# Nanobody variants against glutaredoxin 2

The target was glutaredoxin 2 (modular protein) from Actinomycetes.

Target sequence, possibly a single domain: MTVVTLLTQTSCSFCEQAKETLAQLSQEQEFETEEISLETEEGRALGERHGVLFAPGILVDGDFFSFGRLSERKLRRELQRRDDAPHDHRGTSWGWRRSSS

Starting nanobody, numbered sequentially along the chain: EVQLVESGGGLVQPGGSLRLSCAASGFTVSSYDMSWVRQAPGKGLEWIGRIDPKGNTGYNPSLESLVTISRDNSKNTLYLQMNSLRAEDTATYYCARIGDPDDDDDEGGGVAVWGQGTTVTVSS

Folding the sequences together gives this model.
């Protein structure tokens, strides 16, 4: 159910590192990913809304998580926290998870 | 004590060029991701670009043709070269050290240390 949104731009080595981190974490937990370019109107609006100063921006279920170099350890911890809190505070995690192999 | 001090700002005519310096103390610039950011009067922060420890650079696509980031490790100094300056480039320019994302005290923001800022005014 958790959706990780990656806000990217062209020629962005931190963005490539973030993609590698997401690929590694997908071997441990199920979550959906989406990529939205900061160079589009939608991506620019999201970046401005969440205070993403430079790529990559990372949102988790639409909530700001980080910008810049992504920490695998911190994101793993956040994904595990959301997986461990399945009960009644569903306003932020109600999306439906899809496995992609 | 960690500090970043920018210099080289001032008044410049449209079409001119300017090189800003950022002298670092308390750490080695080549060991960290470093960045330049600017803020025009009454506007939000605009990221310009970065340089990593290996010397790889990345730039804001809207500014890429106008700016170049470099450093001189022997002087522990970061530089921003700006060309073909226009009135809209009037801003306070900051250098910044990018935070270590694995530091538990880093709450997900990208900037760990801000410089004092140096002001560039482009006017005829």
């Amino acid at each position: 159910m958790t959706v990780v949104t990656l806000l990217t731009q062209t020629s962005c080595s931190f963005c490539e590192q973030a993609k590698e981190t997401l690929a590694q974490l997908s071997q441990e937990q199920e979550f959906e990913t989406e990529e939205i370019s900061l160079e589009t109107e939608e991506g620019r609006a999201l970046g401005e809304r969440h205070g993403v100063l430079f790529a990559p921006g990372i949102l988790v279920d639409g909530d700001f998580f980080s910008f810049g170099r992504l920490s695998e350890r911190k994101l793993r911890r956040e994904l595990q926290r959301r997986d461990d809190a399945p009960h009644d505070h569903r306003g932020t995690s109600w999306g439906w998870r899809r496995s992609s192999s | 004590e960690v500090q970043l001090v920018e210099s080289g700002g001032g008044l410049v005519q449209p079409g001119g060029s300017l090189r800003l310096s950022c002298a670092a103390s308390g750490f080695t610039v080549s060991s960290y991701d470093m960045s330049w950011v600017r803020q025009a009067p009454g506007k939000g922060l605009e990221w310009i670009g970065r340089i990593d420890p290996k010397g790889n650079t990345g730039y804001n696509p809207s500014l890429e043709s106008l700016v170049t980031i470099s450093r001189d490790n022997s002087k522990n100094t970061l530089y921003l070269q700006m060309n073909s300056l226009r009135a809209e480039d009037t801003a306070t320019y900051y250098c910044a050290r990018i935070g270590d994302p694995d530091d538990d005290d880093d709450e997900g923001g990208g900037v760990a240390v801000w410089g004092q800022g140096t002001t560039v005014t482009v006017s005829s």

All structures were computed, and outcomes reflect a prediction model's score for the interface rather than laboratory measurements.

## The CDR3 loop

The first candidate changed binder aspartate 102 to tyrosine and glycine 109 to glutamate, and was inferior to the starting design by the score. Asp102 had hydrogen-bonded to target Ser71 and shared a backbone hydrogen bond with Arg73, while Gly109 had only grazed target Phe67. The variant could not be placed reliably, so its contacts were unknown.

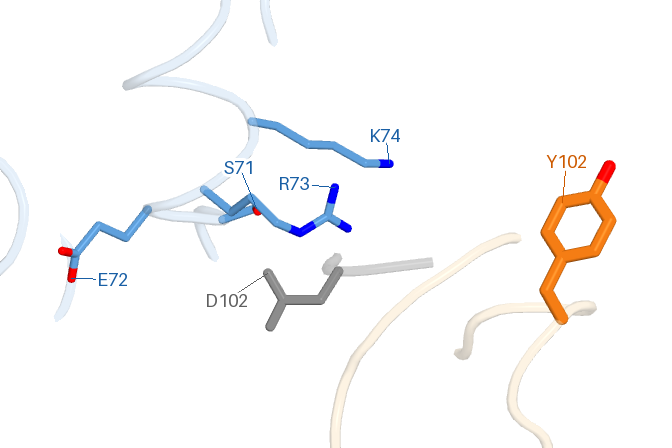
Aspartate 102 to tyrosine, overlaid on the earlier pose, with the old side chain gray, the new one orange and target Ser71 to Lys74 blue. Only one of the repeated predictions is pictured each time, with dashes for its possible hydrogen bonds; only those that persist from model to model count as bonds in the text.

Mutating aspartate 103 to tryptophan and glycine 108 to tyrosine also gave a candidate inferior to the start. The original residues had made backbone hydrogen bonds with target Lys74 and Phe67, respectively. No dependable complex emerged, and neither mutation could be blamed alone.

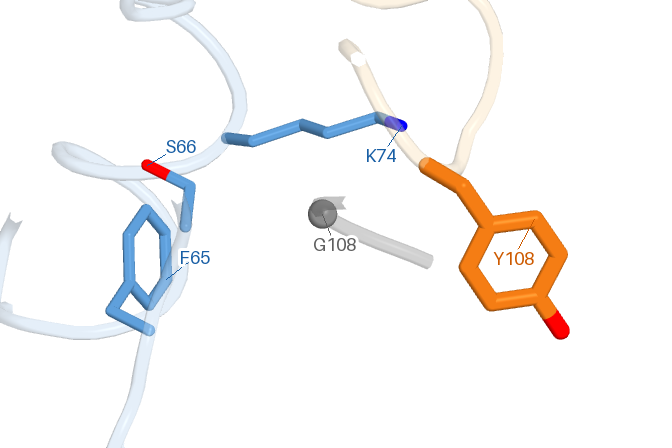
Glycine 108 to tyrosine, overlaid on the earlier pose beside target Phe65, Ser66 and Lys74.

Aspartate 102 to tyrosine, now paired with glutamate 107 to aspartate, was inferior by the score. The binding mode was again uncertain. Because Glu107 had no stable target contact, losing the hydrogen bonds of Asp102 seemed the likelier cause.

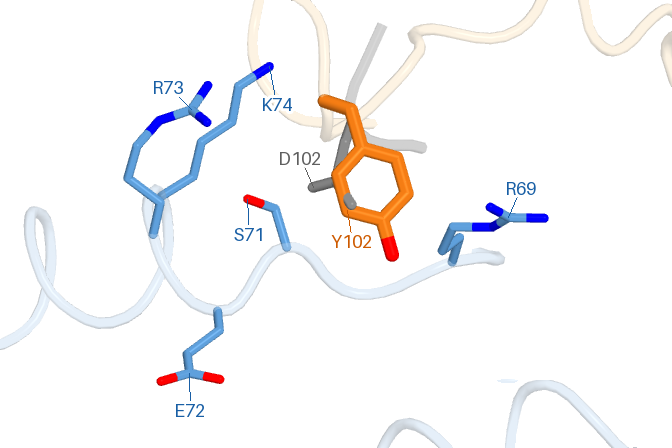
Aspartate 102 to tyrosine near target Arg69, Ser71, Arg73 and Lys74.

## Around target Leu53 and Phe54

A candidate combining isoleucine 98 to glutamate with valine 111 to isoleucine was far superior by the score and became the best design so far. Glu98 lay against target Phe54, as Ile98 had. Whereas Val111 had only brushed target Leu53, Ile111 nestled against both Leu53 and Phe54, suggesting that its extra carbon covered this hydrophobic patch better. Binder Arg50 also gained contact with target Phe54, and binder Pro61 with target Gln9. The contributions of the two mutations were not separated here.

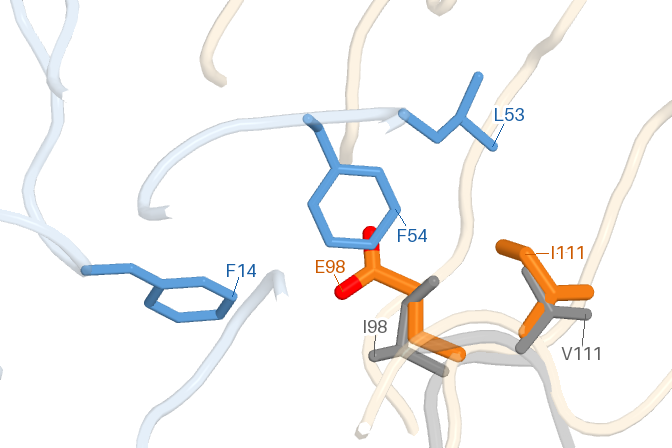
Isoleucine 98 to glutamate and valine 111 to isoleucine, with target Phe14, Leu53 and Phe54.

Against this new reference, glycine 110 to tyrosine with isoleucine 111 to tyrosine was far inferior. Tyr110 rested against target Phe54, Phe67 and Trp94, where glycine had offered little, but Tyr111 retained only Leu53. The binder shifted, losing its Asp33 salt bridge to target Arg69, its Glu98 contact with Phe54 and its Pro101 contact with Ser71. The large rings may have been accommodated at the expense of the existing fit.

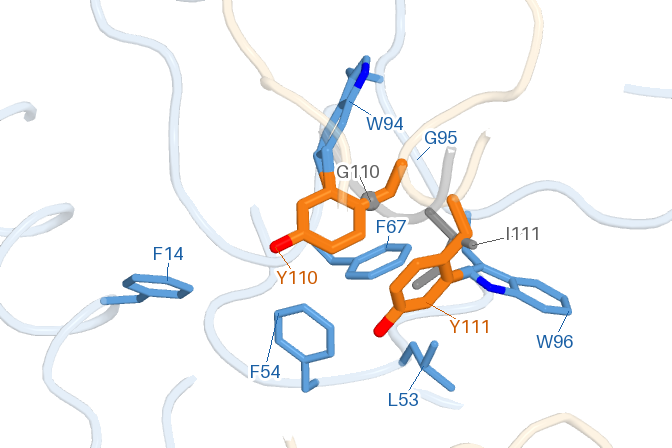
Glycine 110 and isoleucine 111 to tyrosine near target Leu53, Phe54, Phe67 and Trp94, with the old binder overlaid on the new pose.

## Along target Phe67 to Lys74

Changing aspartate 103 to serine and aspartate 106 to glutamate produced a superior candidate, and both mutations were carried forward. Both positions kept their backbone hydrogen bonds with target Lys74, so the contacts did not explain the gain.

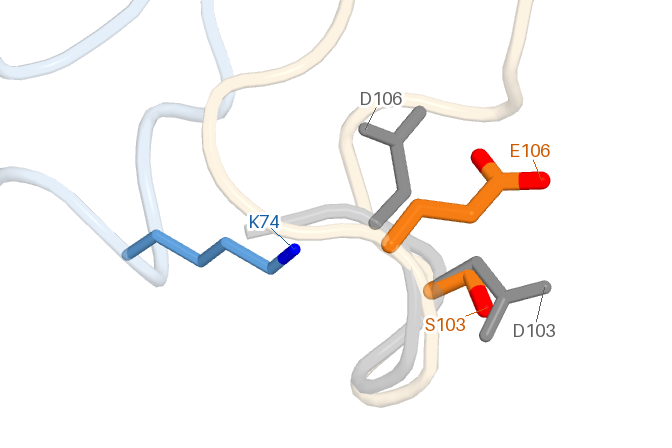
Aspartate 103 to serine and aspartate 106 to glutamate beside target Lys74.

Proline 101 to leucine with glycine 108 to aspartate was far inferior to the best design so far. Pro101 had sat against target Arg69 and Ser71 and shared a backbone hydrogen bond with Lys74, while Gly108 had paired with the main chain of target Phe67. No reliable pose remained. Proline restricts a backbone and glycine permits unusual turns, so replacing both may have reshaped the loop.

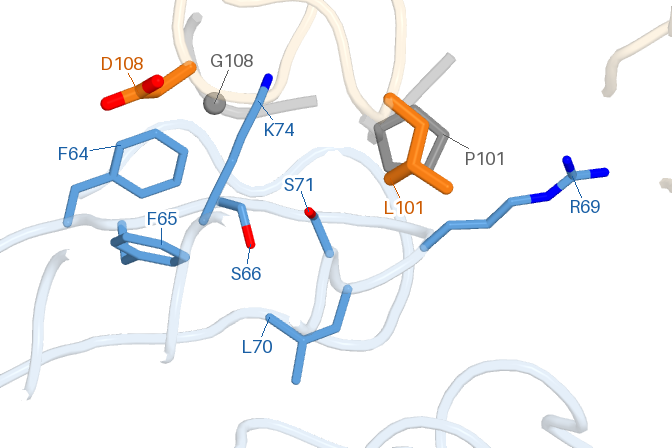
Proline 101 to leucine and glycine 108 to aspartate, with target Phe64 to Ser66, Arg69, Ser71 and Lys74.

On its own, aspartate 102 to glycine was far inferior by the score. The hydrogen bonds to target Ser71 and Arg73 disappeared, as did the contacts of binder Arg50, Pro61 and Pro101 with target Phe54, Gln9 and Lys74, respectively. A new main-chain hydrogen bond between binder Gly109 and target Arg69 did not compensate. The aspartate therefore appeared to hold more of the interface in place than its immediate surroundings.

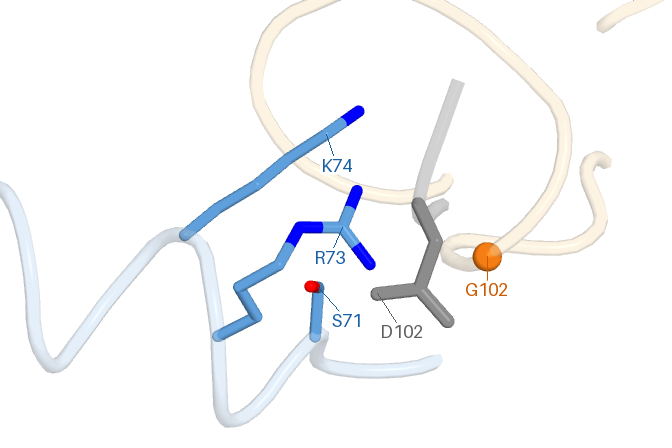
Aspartate 102 to glycine beside target Ser71, Arg73 and Lys74.

## Target Phe54 and the CDR3 contacts

The single mutation of serine 35 to isoleucine, in CDR1, gave a far inferior candidate. Ile35 pressed against target Phe54, which serine had scarcely reached. Binder Glu98 gained a hydrogen bond to the backbone of target Arg69 and binder Ile111 reached target Phe67, while binder Pro61 lost target Gln9. These mostly added contacts did not account for the decline.

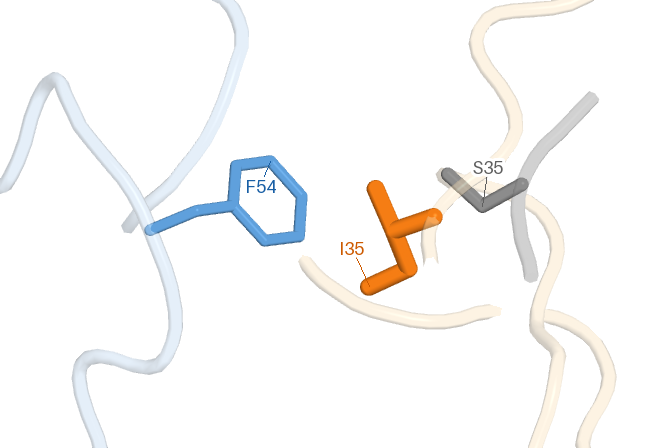
Serine 35 to isoleucine next to target Phe54.

Glutamate 98 to leucine was far inferior by the score. Glu98 had lain against target Phe54, whereas the leucine variant could not be positioned with confidence. Together with the earlier replacement of isoleucine, this suggested that the site preferred a polar, acidic side chain despite its aromatic neighbor.

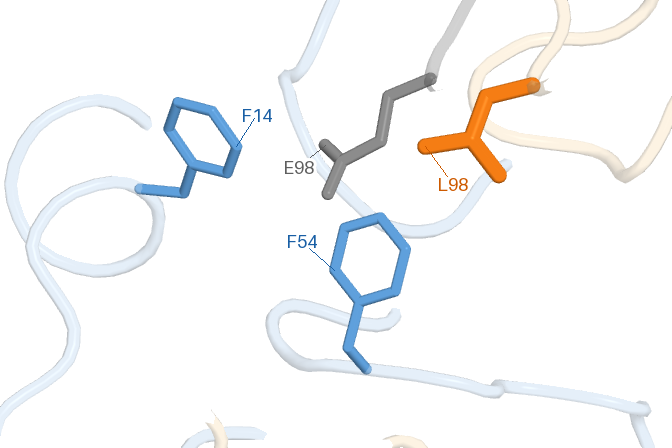
Glutamate 98 to leucine with target Phe14 and Phe54.

The candidate carrying aspartate 102 to asparagine and glycine 108 to alanine was inferior. Asn102 lost the aspartate's hydrogen bonds and only grazed target Arg73. Ala108 exchanged the main-chain bond with target Phe67 for faint contacts, although binder Pro101 gained a backbone hydrogen bond with target Ser71. Asparagine resembles aspartate in shape, so the missing charge may have mattered, but the alanine could also have contributed.

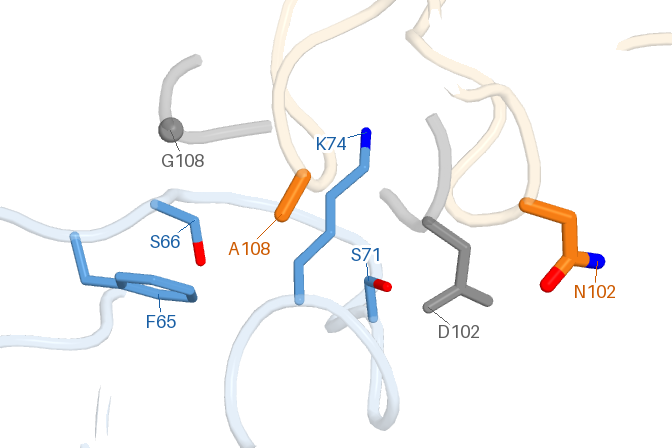
Aspartate 102 to asparagine and glycine 108 to alanine near target Phe65, Ser66, Ser71 and Lys74, with the old binder overlaid on the new pose.

## CDR2 and target Ser13 and Phe14

Reversing a charge, arginine 50 to glutamate was far inferior by the score. Arg50 had leaned on target Phe14 and Phe54, and the variant had no trustworthy pose. Arginine's long chain and flat, cationic tip suit aromatic rings, a role that the shorter, anionic glutamate probably could not fill.

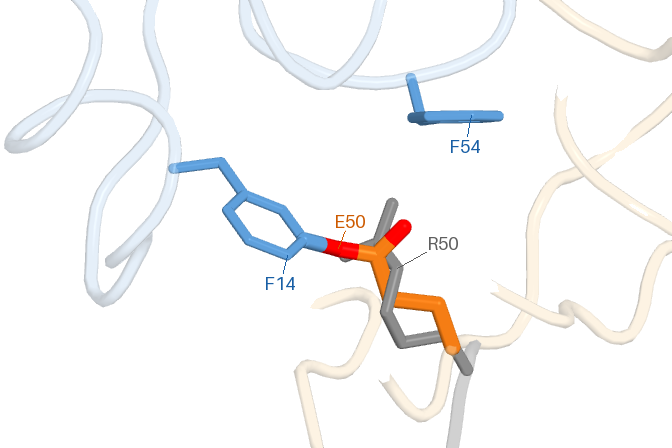
Arginine 50 to glutamate beside target Phe14 and Phe54.

Arginine 50 to phenylalanine with glycine 108 to valine was likewise far inferior. The mutations removed both the arginine lying against target Phe14 and Phe54 and the glycine bonded to target Phe67. The resulting complex was too uncertain to interpret.

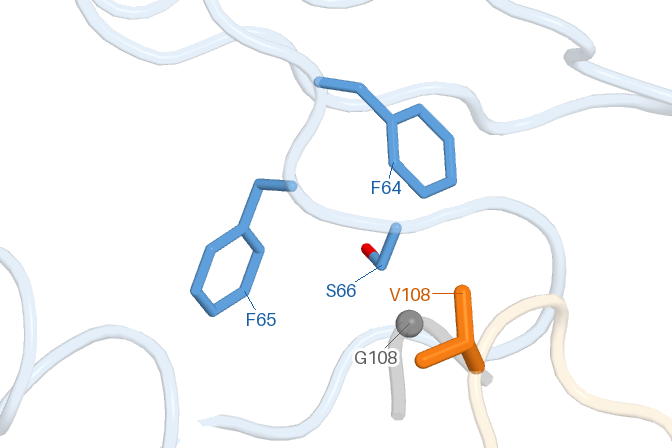
Glycine 108 to valine near target Phe64, Phe65 and Ser66.

Mutating glycine 58 to glutamate gave a superior candidate, which became the best design so far. Gly58 had made no lasting contact, but Glu58 rested against target Ser13 and hydrogen-bonded to both its backbone and its side chain. A carboxylate can accept bonds from amide and hydroxyl groups alike, and this apparently outweighed the lost backbone bond between binder Glu106 and target Lys74.

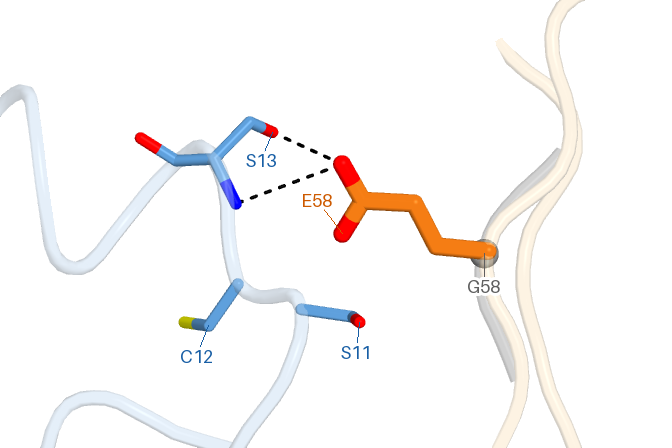
Glycine 58 to glutamate with target Ser11, Cys12 and Ser13.

Retested with Glu58 present, arginine 50 to glutamate remained far inferior. Again no reliable pose was found, suggesting that the bonds to target Ser13 could not substitute for the arginine's contacts with Phe14 and Phe54.

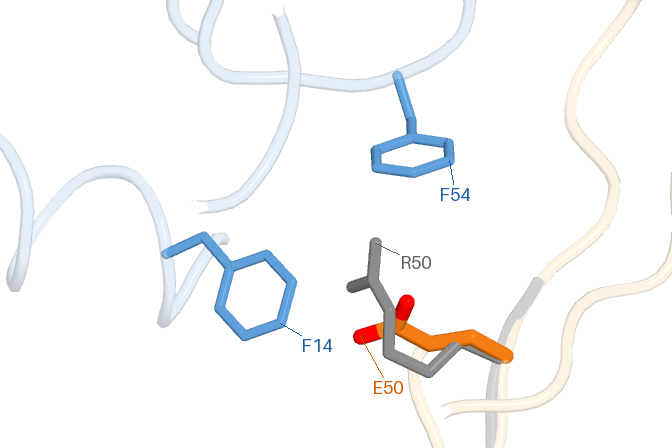
Arginine 50 to glutamate, overlaid on the earlier pose beside target Phe14 and Phe54.

## Across the three CDRs

Serine 35 to arginine with aspartate 102 to serine was far inferior by the score. The binder's placement was unresolved. Crowding near target Phe54, which Ser35 had only skimmed, and loss of the aspartate's bonds to target Ser71 and Arg73 were both plausible causes.

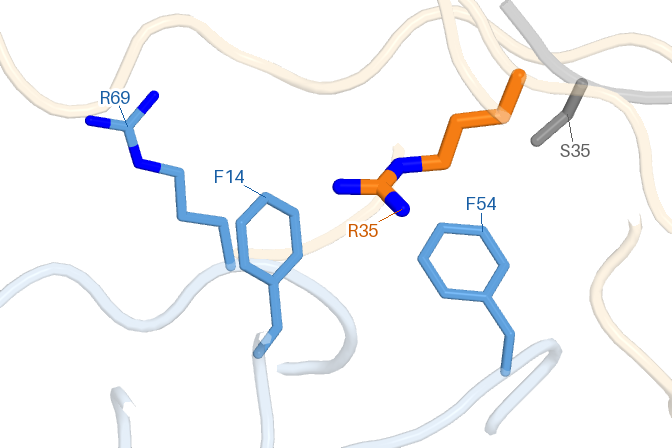
Serine 35 to arginine near target Phe14, Phe54 and Arg69.

Aspartate 33 to glutamate with glycine 108 to arginine scored about level with the best design so far and was not retained. Glu33 traded the salt bridge with target Arg69 for contact with Phe14, and Arg108 traded the main-chain bond with target Phe67 for contact with Phe64. Binder Ile111 also lost target Phe54. The new contacts may have offset these losses, and neither original residue was indispensable in this pairing.

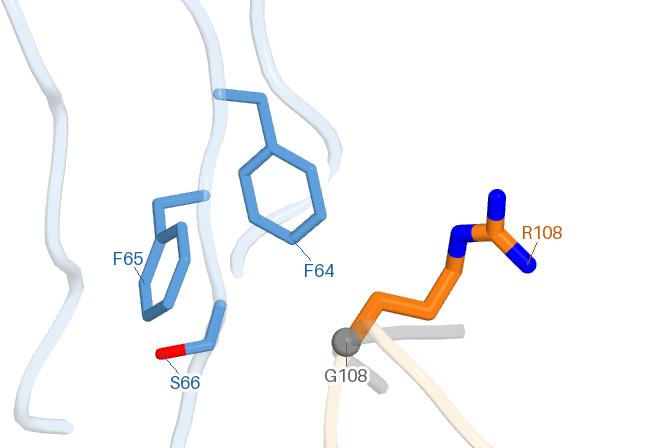
Glycine 108 to arginine beside target Phe64, Phe65 and Ser66.

Combining arginine 50 to tyrosine with glutamate 58 to tryptophan yielded a far inferior candidate. Tyr50 still met target Phe14 and Phe54, but Trp58 merely brushed target Ser11 and Ser13, without the glutamate's hydrogen bonds. Binder Val37 lost target Leu53, while binder Glu106 regained its backbone bond with target Lys74. The missing Ser13 bonds, the missing positive charge or both may have been responsible.

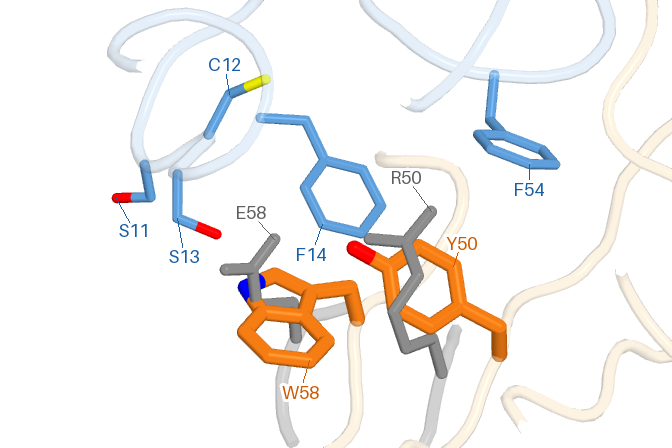
Arginine 50 to tyrosine and glutamate 58 to tryptophan, with target Ser11 to Phe14 and Phe54.

## The whole interface

The best design overall was far superior to the start by the score, and its interface was predicted with confidence. It carried glycine 58 to glutamate, isoleucine 98 to glutamate, aspartate 103 to serine, aspartate 106 to glutamate and valine 111 to isoleucine.

Final sequence: EVQLVESGGGLVQPGGSLRLSCAASGFTVSSYDMSWVRQAPGKGLEWIGRIDPKGNTEYNPSLESLVTISRDNSKNTLYLQMNSLRAEDTATYYCAREGDPDSDDEEGGGIAVWGQGTTVTVSS

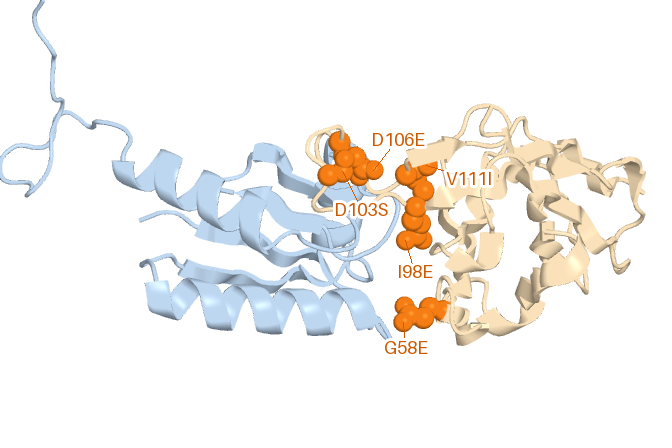
The final complex, with the target pale blue, the binder pale orange and side chains differing from the start as orange spheres.

The predictions favored hydrophobic cover for the target's Leu53 and Phe54 patch, supplied by binder Ile111 and framework residues Val37, Trp47 and Trp114. Around it they favored charged binder side chains: Arg50 against target Phe14 and Phe54, Glu98 against Phe54, and Glu58 hydrogen-bonded to Ser13.

Along target Phe67 to Lys74, the clearest preference was for binder Asp102, bonded to Ser71 and Arg73. It was accompanied by backbone bonds from binder Pro101, Ser103 and Gly108, and by salt bridges from binder Asp33 and Asp104 to target Arg69 and Arg73, respectively.

The predictions disfavored replacing binder Arg50 or Asp102, placing an aliphatic residue at 98, enlarging Ser35, or introducing tyrosines together at 110 and 111. Glycine was the cautious choice at 108, although it was never mutated alone and arginine was tolerated in one pairing. Overall, they favored a close fit with well-placed polar groups over added hydrophobic bulk.